An arginine set beside two tryptophans marks this site on a DinB-like domain-containing protein, placing a positive charge among aromatic rings. The binder is a 79-residue helical miniprotein. All structures and binding effects described here are computed, not measured, and may be mistaken.

Target sequence: MVEQPERKKNPKFLEYVYELNEGVELTEALALSLKRIDGLDIAQLNRVGLKTYEKDKWTIHKILQHLIDWERIWCFRAIIFARDEGAIPVAHDQEIMAENSNADERSNEQLINELRMVRESTIALFGSFNKALLDTNCVFFEYEMPLFAIGLTIPAHQIHHFRIIQERYLPLGNLE

Starting binder: MLERARRYLRDFMESPGGGFNLDSVVAAYLRVAREVRRKLSSGDERAIAEGRSILAKVDRALDKAGLLYLLYNVQEEAQ

Computed backbone of the complex, before any changes:
Amino acid sequence: MVEQPERKKNPKFLEYVYELNEGVELTEALALSLKRIDGLDIAQLNRVGLKTYEKDKWTIHKILQHLIDWERIWCFRAIIFARDEGAIPVAHDQEIMAENSNADERSNEQLINELRMVRESTIALFGSFNKALLDTNCVFFEYEMPLFAIGLTIPAHQIHHFRIIQERYLPLGNLE
Amino acid sequence: MLERARRYLRDFMESPGGGFNLDSVVAAYLRVAREVRRKLSSGDERAIAEGRSILAKVDRALDKAGLLYLLYNVQEEAQ
Repeated sequence: MVEQPERKKNPKFLEYVYELNEGVELTEALALSLKRIDGLDIAQLNRVGLKTYEKDKWTIHKILQHLIDWERIWCFRAIIFARDEGAIPVAHDQEIMAENSNADERSNEQLINELRMVRESTIALFGSFNKALLDTNCVFFEYEMPLFAIGLTIPAHQIHHFRIIQERYLPLGNLE
Repeated sequence: MLERARRYLRDFMESPGGGFNLDSVVAAYLRVAREVRRKLSSGDERAIAEGRSILAKVDRALDKAGLLYLLYNVQEEAQ
């Protein structure tokens, strides 16, 4: 009889999430992330349009859609664990999701407005959890993290992609 | 199918933000595992041989990444 292979923890993800947030706790990290959304220069994003810095890279529109979609997925996972329903998260292929989206048909204003709205919902969701819930150990795939770290994943994911937009995409708008 | 999964696994293992790619790796390799299971159960010698070839390639890659558990039921059937 073949024994089931043991699941290994992969601490790289959680370490990166904490690194990106620079030690800021959940409530403040979410608040800062909302301010960063409000600080986006839509005109500058519009000057970039659908340009990419390399073949096969997502447009800014797909990046924004990806942030929106994954925030909802992470919030759903937070609910699953907070309510101790027993369901195990399903894995999702983020490239297939982006390829199948209509993100490039949406304006940056539409996408940024939706990102803001979802973030406000996220703030409400994580603001509703008491300390015991936030300390719930969540285990799935190679992840093992407290529920508050699922919350931190959302601003970390935004920081990750906003740096890429700033460094690799915004210069494309200066080329006219 | 298998080429996309291999690229996802490489990105997961090699990039600083690779942890954000774990979902894609899991989703892609579960799709590969389901296809291999279908081939091994087909009763068709060519399909079975194809399934075993794919399984051998996937087994090595996932073992290196610590994700071999994704193959649990497929490995059992191959024996």

That arginine, Arg77, forms a salt bridge with Asp23 in the binder's second helix. Nearby, binder Phe20 nestles among target Phe13, Tyr16, Leu20, Ala156, His157 and His160, while binder Arg4, Arg7 and Arg31 meet an acidic patch of Asp93, Glu95 and Glu99. Each trial mutates the template, the best binder so far.

## Trial 1: Positions 16 and 19

P16I/G19M replaces a loop proline that grazes target Tyr16 and a helix 2 glycine whose backbone hydrogen-bonds to target Tyr143. Predicted affinity decreases sharply, and no reliable binding mode emerges. Both original residues have unusual backbone preferences and may shape the entry into helix 2, but their effects cannot be separated.

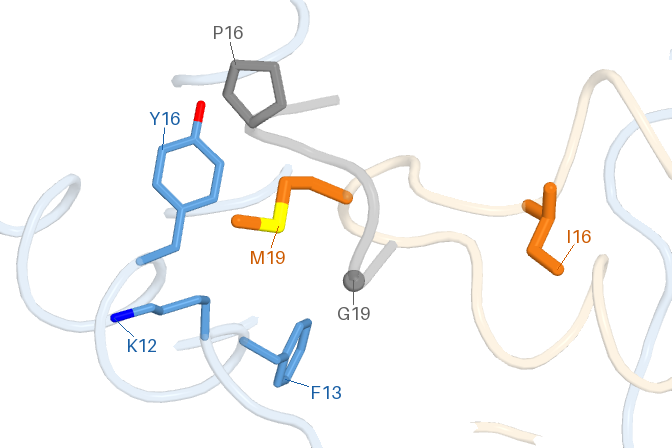
P16I/G19M near target Lys12, Phe13 and Tyr16, with old side chains gray, new ones orange and target residues blue. In every panel, a dashed line is a polar contact in that particular model; a bond that most other predictions lack is treated as absent in the text.

## Trial 2: Positions 16 and 72

P16M/Y72L changes the same proline and a helix 4 tyrosine resting on target Pro5. The pair is computed to be strongly unfavorable. The binder cannot be placed confidently, and either mutation could be responsible.

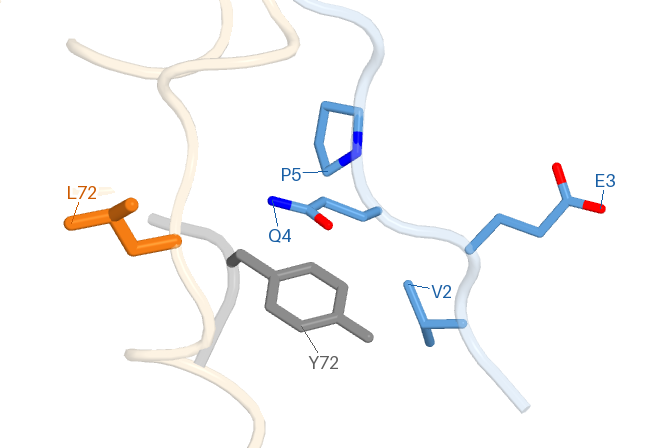
Y72L laid onto the template's pose, beside target Glu3, Gln4 and Pro5.

## Trial 3: Positions 22, 23 and 26

L22G/D23T/V26P alters helix 2. Leu22 lies against target Glu142 and Tyr143, and Val26 against Ala91 and Phe141. Asp23, besides pairing with Arg77, touches target Trp70 and hydrogen-bonds to the His92 backbone. The mutations are expected to reduce affinity greatly, leaving no dependable pose. Glycine and proline may destabilize the helix, and threonine cannot supply the charge.

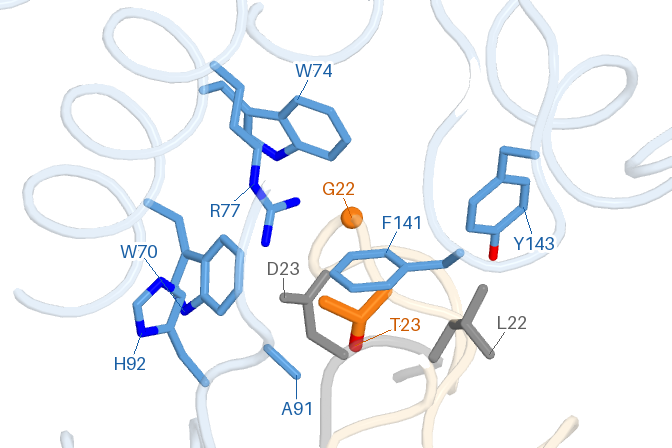
L22G/D23T near target Trp70, Arg77, His92 and Tyr143.

## Trial 4: Positions 22, 24 and 27

L22E/S24N/A27Y replaces Leu22 along with Ser24, which hydrogen-bonds to the target's Gln94 backbone, and Ala27, which fits against Ala91, His92 and Asp93. Predicted affinity falls steeply, and the pose is uncertain. Repulsion near target Glu142 or crowding by the tyrosine could contribute.

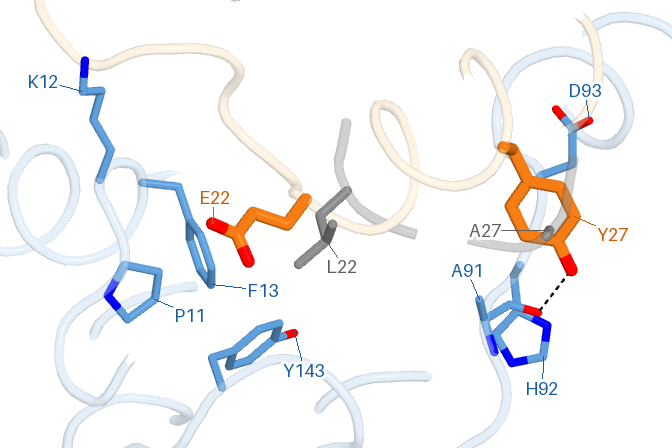
L22E/A27Y near target Ala91, His92, Asp93 and Tyr143.

## Trial 5: Position 16

P16Y changes only the proline that brushes target Tyr16. This is computed to be highly unfavorable, with no credible complex. Since proline makes so little contact, its value probably lies in restraining the loop.

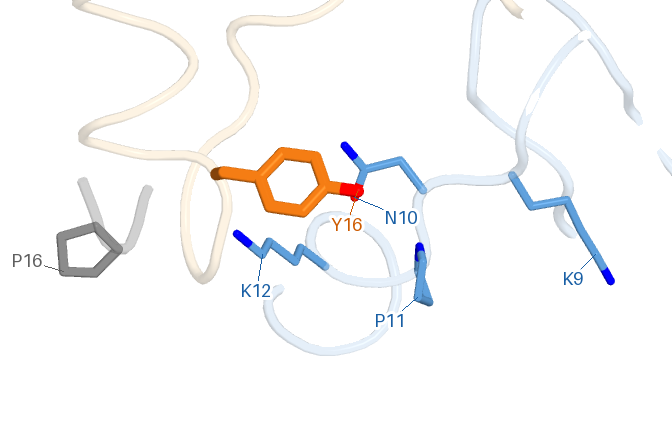
P16Y laid onto the template's pose, near target Asn10, Pro11 and Lys12.

## Trial 6: Position 72

Y72W enlarges the ring lying on target Pro5. Predicted affinity is essentially unchanged, and the template keeps tyrosine. Tryptophan also reaches target Glu3 and Gln4, but contact with this possibly flexible terminus seems to add little.

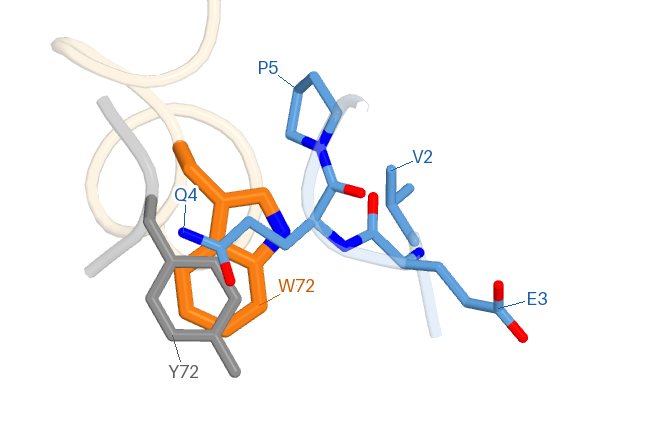
Y72W beside target Val2, Glu3, Gln4 and Pro5.

## Trial 7: Position 17

G17P replaces a glycine at the start of helix 2 that skims target Tyr16 and His160. The mutation is computed to be neutral and is not retained. Proline settles against Tyr16 and binder Arg4 gains contact with target Ile96, while binder Asn21 loses its hydrogen bond to Gln94. These changes may cancel.

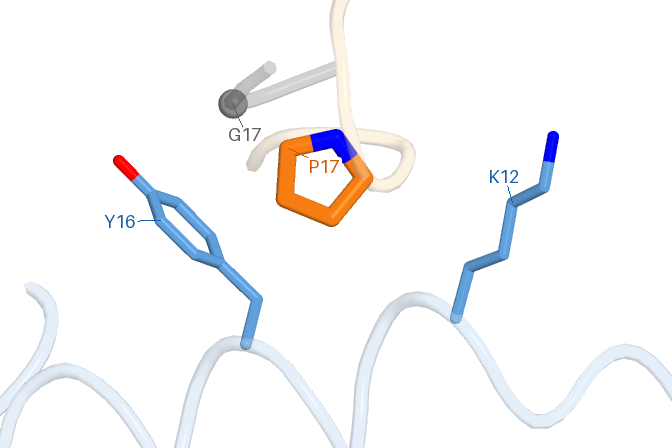
G17P near target Lys12 and Tyr16, with the template laid onto the new pose.

## Trial 8: Position 23

D23M puts an uncharged side chain in place of the aspartate engaging target Trp70, Arg77 and His92. Predicted affinity decreases. The binder adopts a different pose, with methionine against target Glu25, Leu26 and Phe148, suggesting that aspartate helps specify where it docks.

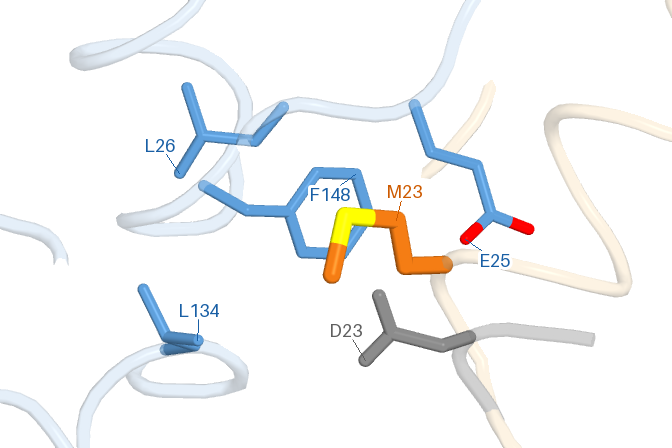
D23M near target Glu25, Leu26 and Phe148, with the template laid onto the new pose.

## Trial 9: Positions 17 and 66

G17P/G66N combines the earlier proline mutation with replacement of a loop glycine lightly touching target Lys8 and Glu142. The pair is expected to reduce affinity markedly. The pose shifts, Pro17 meets target Lys12, and binder Leu67 leaves Glu142. Because G17P alone is neutral, suspicion falls on G66N, which may distort the loop.

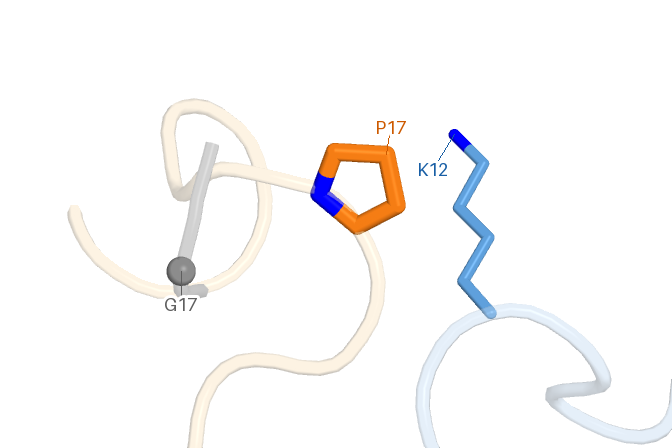
G17P beside target Lys12, with the template laid onto the new pose.

## Trial 10: Position 21

N21L removes a helix 2 amide that hydrogen-bonds to target Gln94. Predicted affinity increases, and the variant becomes the template. Leucine hardly contacts Gln94, while binder Tyr8 gains a hydrogen bond to the target's Glu95 backbone. The amide's bond appears dispensable, and leucine's preference for helices may help.

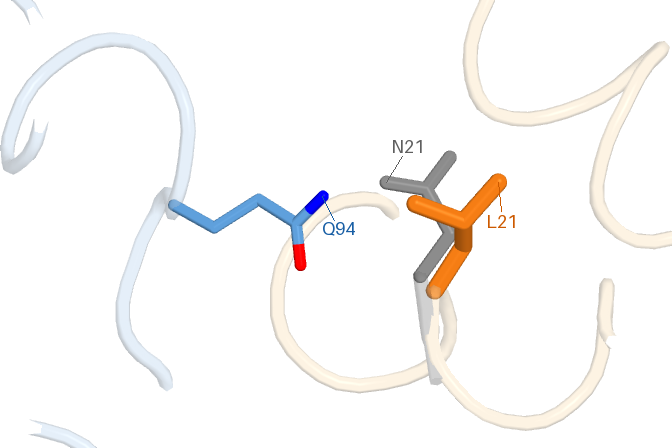
N21L beside target Gln94.

## Trial 11: Positions 14, 23 and 66

E14D/D23F/G66A changes Glu14 in helix 1, which has no lasting target contact, the peripheral Gly66, and Asp23, which now also hydrogen-bonds to target Tyr143. The combination is computed to be very unfavorable and yields no trustworthy pose. Losing the Arg77 salt bridge is one plausible cause, an altered loop another.

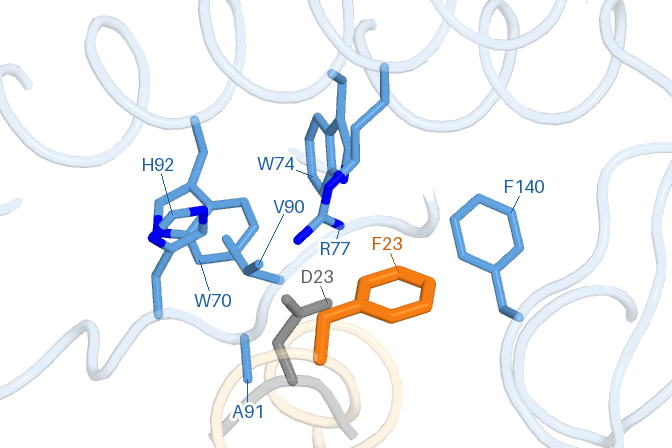
D23F among target Trp70, Trp74, Arg77 and Phe140.

## Trial 12: Positions 14 and 23

E14K/D23T reverses the charge of the noncontacting Glu14 and replaces the partner of target Arg77. Predicted affinity drops greatly, with no well-defined complex. Threonine's hydroxyl probably cannot stand in for a carboxylate, though E14K may contribute.

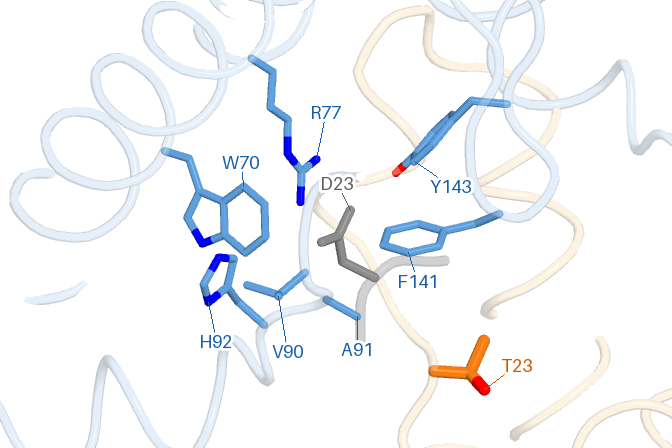
D23T laid onto the template's pose, near target Trp70, Arg77 and His92.

## Trial 13: Positions 6 and 21

R6E/L21R changes a helix 1 arginine without steady target contact and the leucine grazing target Gln94. The pair is expected to enhance affinity and is carried forward. Arg21 forms a salt bridge with target Glu95, although binder Asp11 now lies near that same negative charge and Tyr8 loses its recent hydrogen bond. The bridge is a likely contributor, but neither mutation is tested alone.

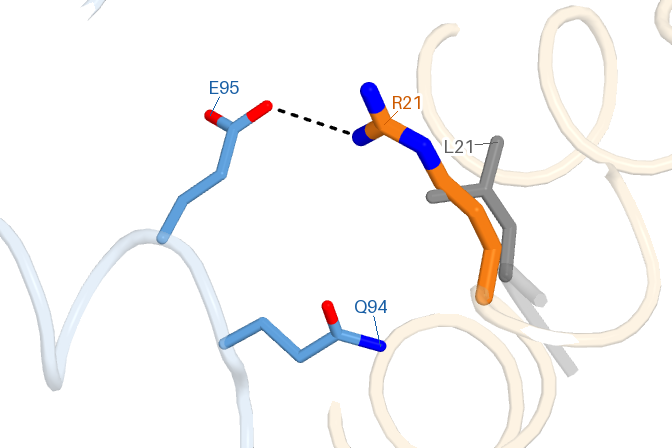
L21R beside target Gln94 and Glu95.

## Trial 14: Position 70

L70Y replaces a helix 4 leucine whose backbone hydrogen-bonds to target Glu142. It is computed to be unfavorable. Tyrosine keeps that bond and leans on target Phe141 and Glu142, but binder Tyr69 trades Phe141 for Pro5. The neighboring tyrosines may compete for one surface.

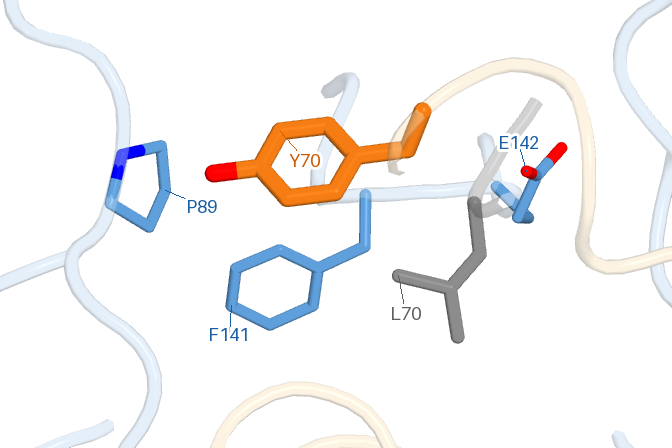
L70Y near target Pro89, Phe141 and Glu142.

## Trial 15: Positions 21, 22 and 69

R21N/L22Y/Y69E replaces the arginine paired with target Glu95, the leucine on Glu142 and Tyr143, and the helix 4 tyrosine touching target Arg7, Phe141 and Glu142. Predicted affinity increases, giving a new template.

Asn21 again bonds to target Gln94. Tyr22 spans target Phe140 through Tyr143 and hydrogen-bonds to the Glu142 backbone, while Glu69 retains contact with Phe141 and Glu142. Binder Phe20 also reaches target Trp74. Broader aromatic packing may explain the gain, though the credit belongs to the set.

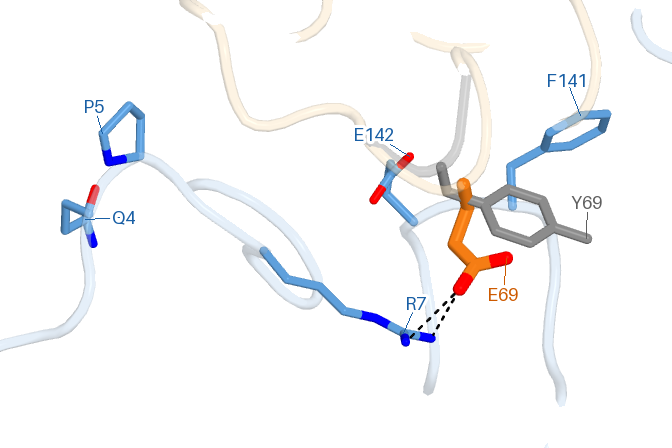
Y69E near target Arg7, Phe141 and Glu142.

## Trial 16: Glutamate at position 23

D23E adds one methylene to the aspartate contacting target Trp70, Arg77, His92 and now Phe140. It is expected to reduce affinity substantially. The salt bridge and His92 hydrogen bond survive, but binder Phe20 loses target Trp74 and Thr153, and Tyr22 loses Phe140. The longer side chain apparently unseats its neighbors.

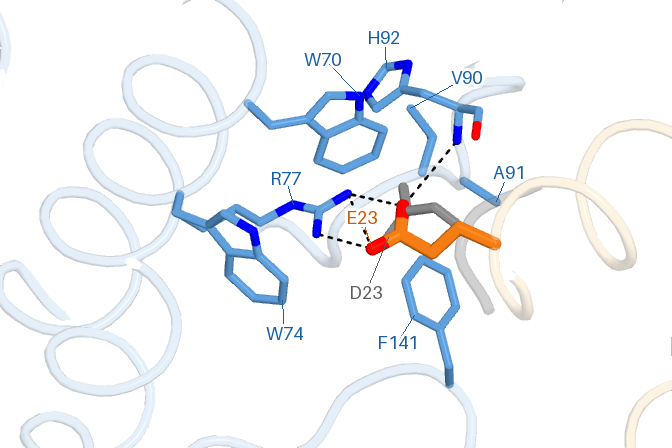
D23E among target Trp70, Trp74, Arg77 and His92.

## Trial 17: Phenylalanine at position 23

D23F alone exchanges the same Arg77-bound aspartate for a ring. A large decrease in predicted affinity follows. Phenylalanine contacts target Trp70, Trp74, Arg77, Ala91, Phe140 and Tyr143, yet this packing seems unable to repay the lost salt bridge and hydrogen bond.

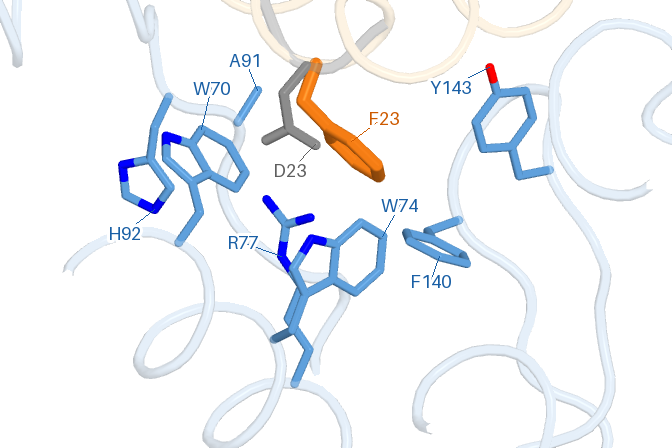
D23F among target Trp70, Trp74, Arg77, Phe140 and Tyr143.

## Trial 18: Positions 19 and 66

G19A/G66E replaces the glycine bonded to target Tyr143 and the one skirting Lys8 and Glu142. The pair is computed to be strongly unfavorable. Ala19 meets target Lys12, Phe13 and Tyr16, Glu66 scarcely reaches Glu142, and binder Phe20 and Tyr22 lose some packing. The added methyl may act as a wedge, or glutamate may disturb the loop.

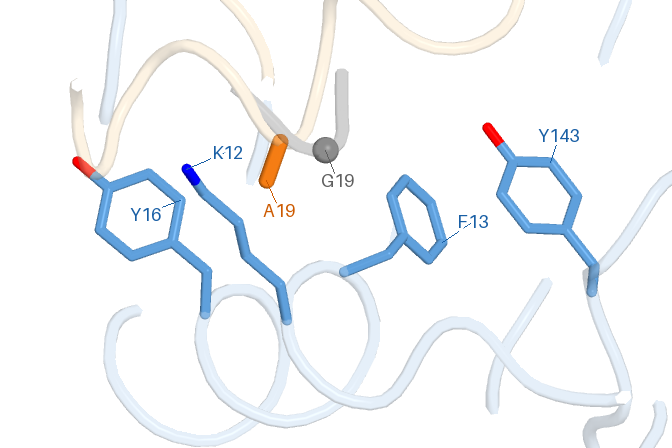
G19A near target Lys12, Phe13, Tyr16 and Tyr143.

## What the target wants

The best design comes from trial 15. It differs from the start by R6E/L22Y/Y69E and has much higher predicted affinity, with a confidently modelled interface.

Final binder: MLERAERYLRDFMESPGGGFNYDSVVAAYLRVAREVRRKLSSGDERAIAEGRSILAKVDRALDKAGLLELLYNVQEEAQ

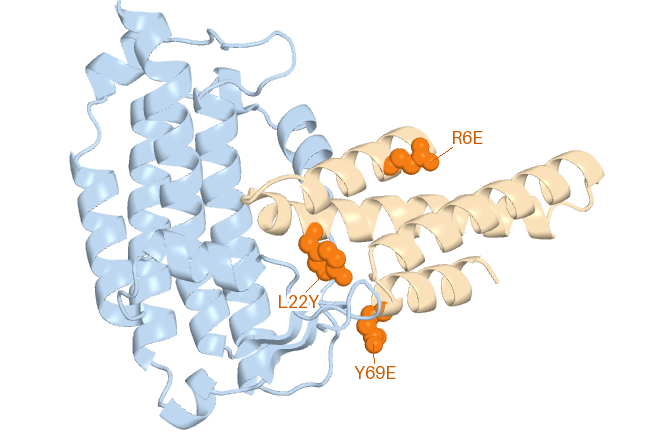
The final complex, with the target pale blue, the binder pale orange and the R6E/L22Y/Y69E side chains as orange spheres.

The predictions favor an interface carried by binder helix 2. Position 23 needs aspartate, apparently for both its charge and its short reach toward target Arg77. Around it, the best design places Phe20 in a largely aromatic pocket, Tyr22 along the target's Phe140 to Tyr143 segment, and compact Val26 and Ala27 against Ala91. Binder arginines complement the acidic patch, and backbone groups at positions 68 to 70 hold target Glu142, although most of these supporting features are not tested individually.

Position 21 accepts varied side chains. The predictions favor keeping Pro16 and, less certainly, Gly19 and Gly66. They argue against neutralizing or lengthening Asp23, and against bulk that gains contacts at the expense of neighboring side chains.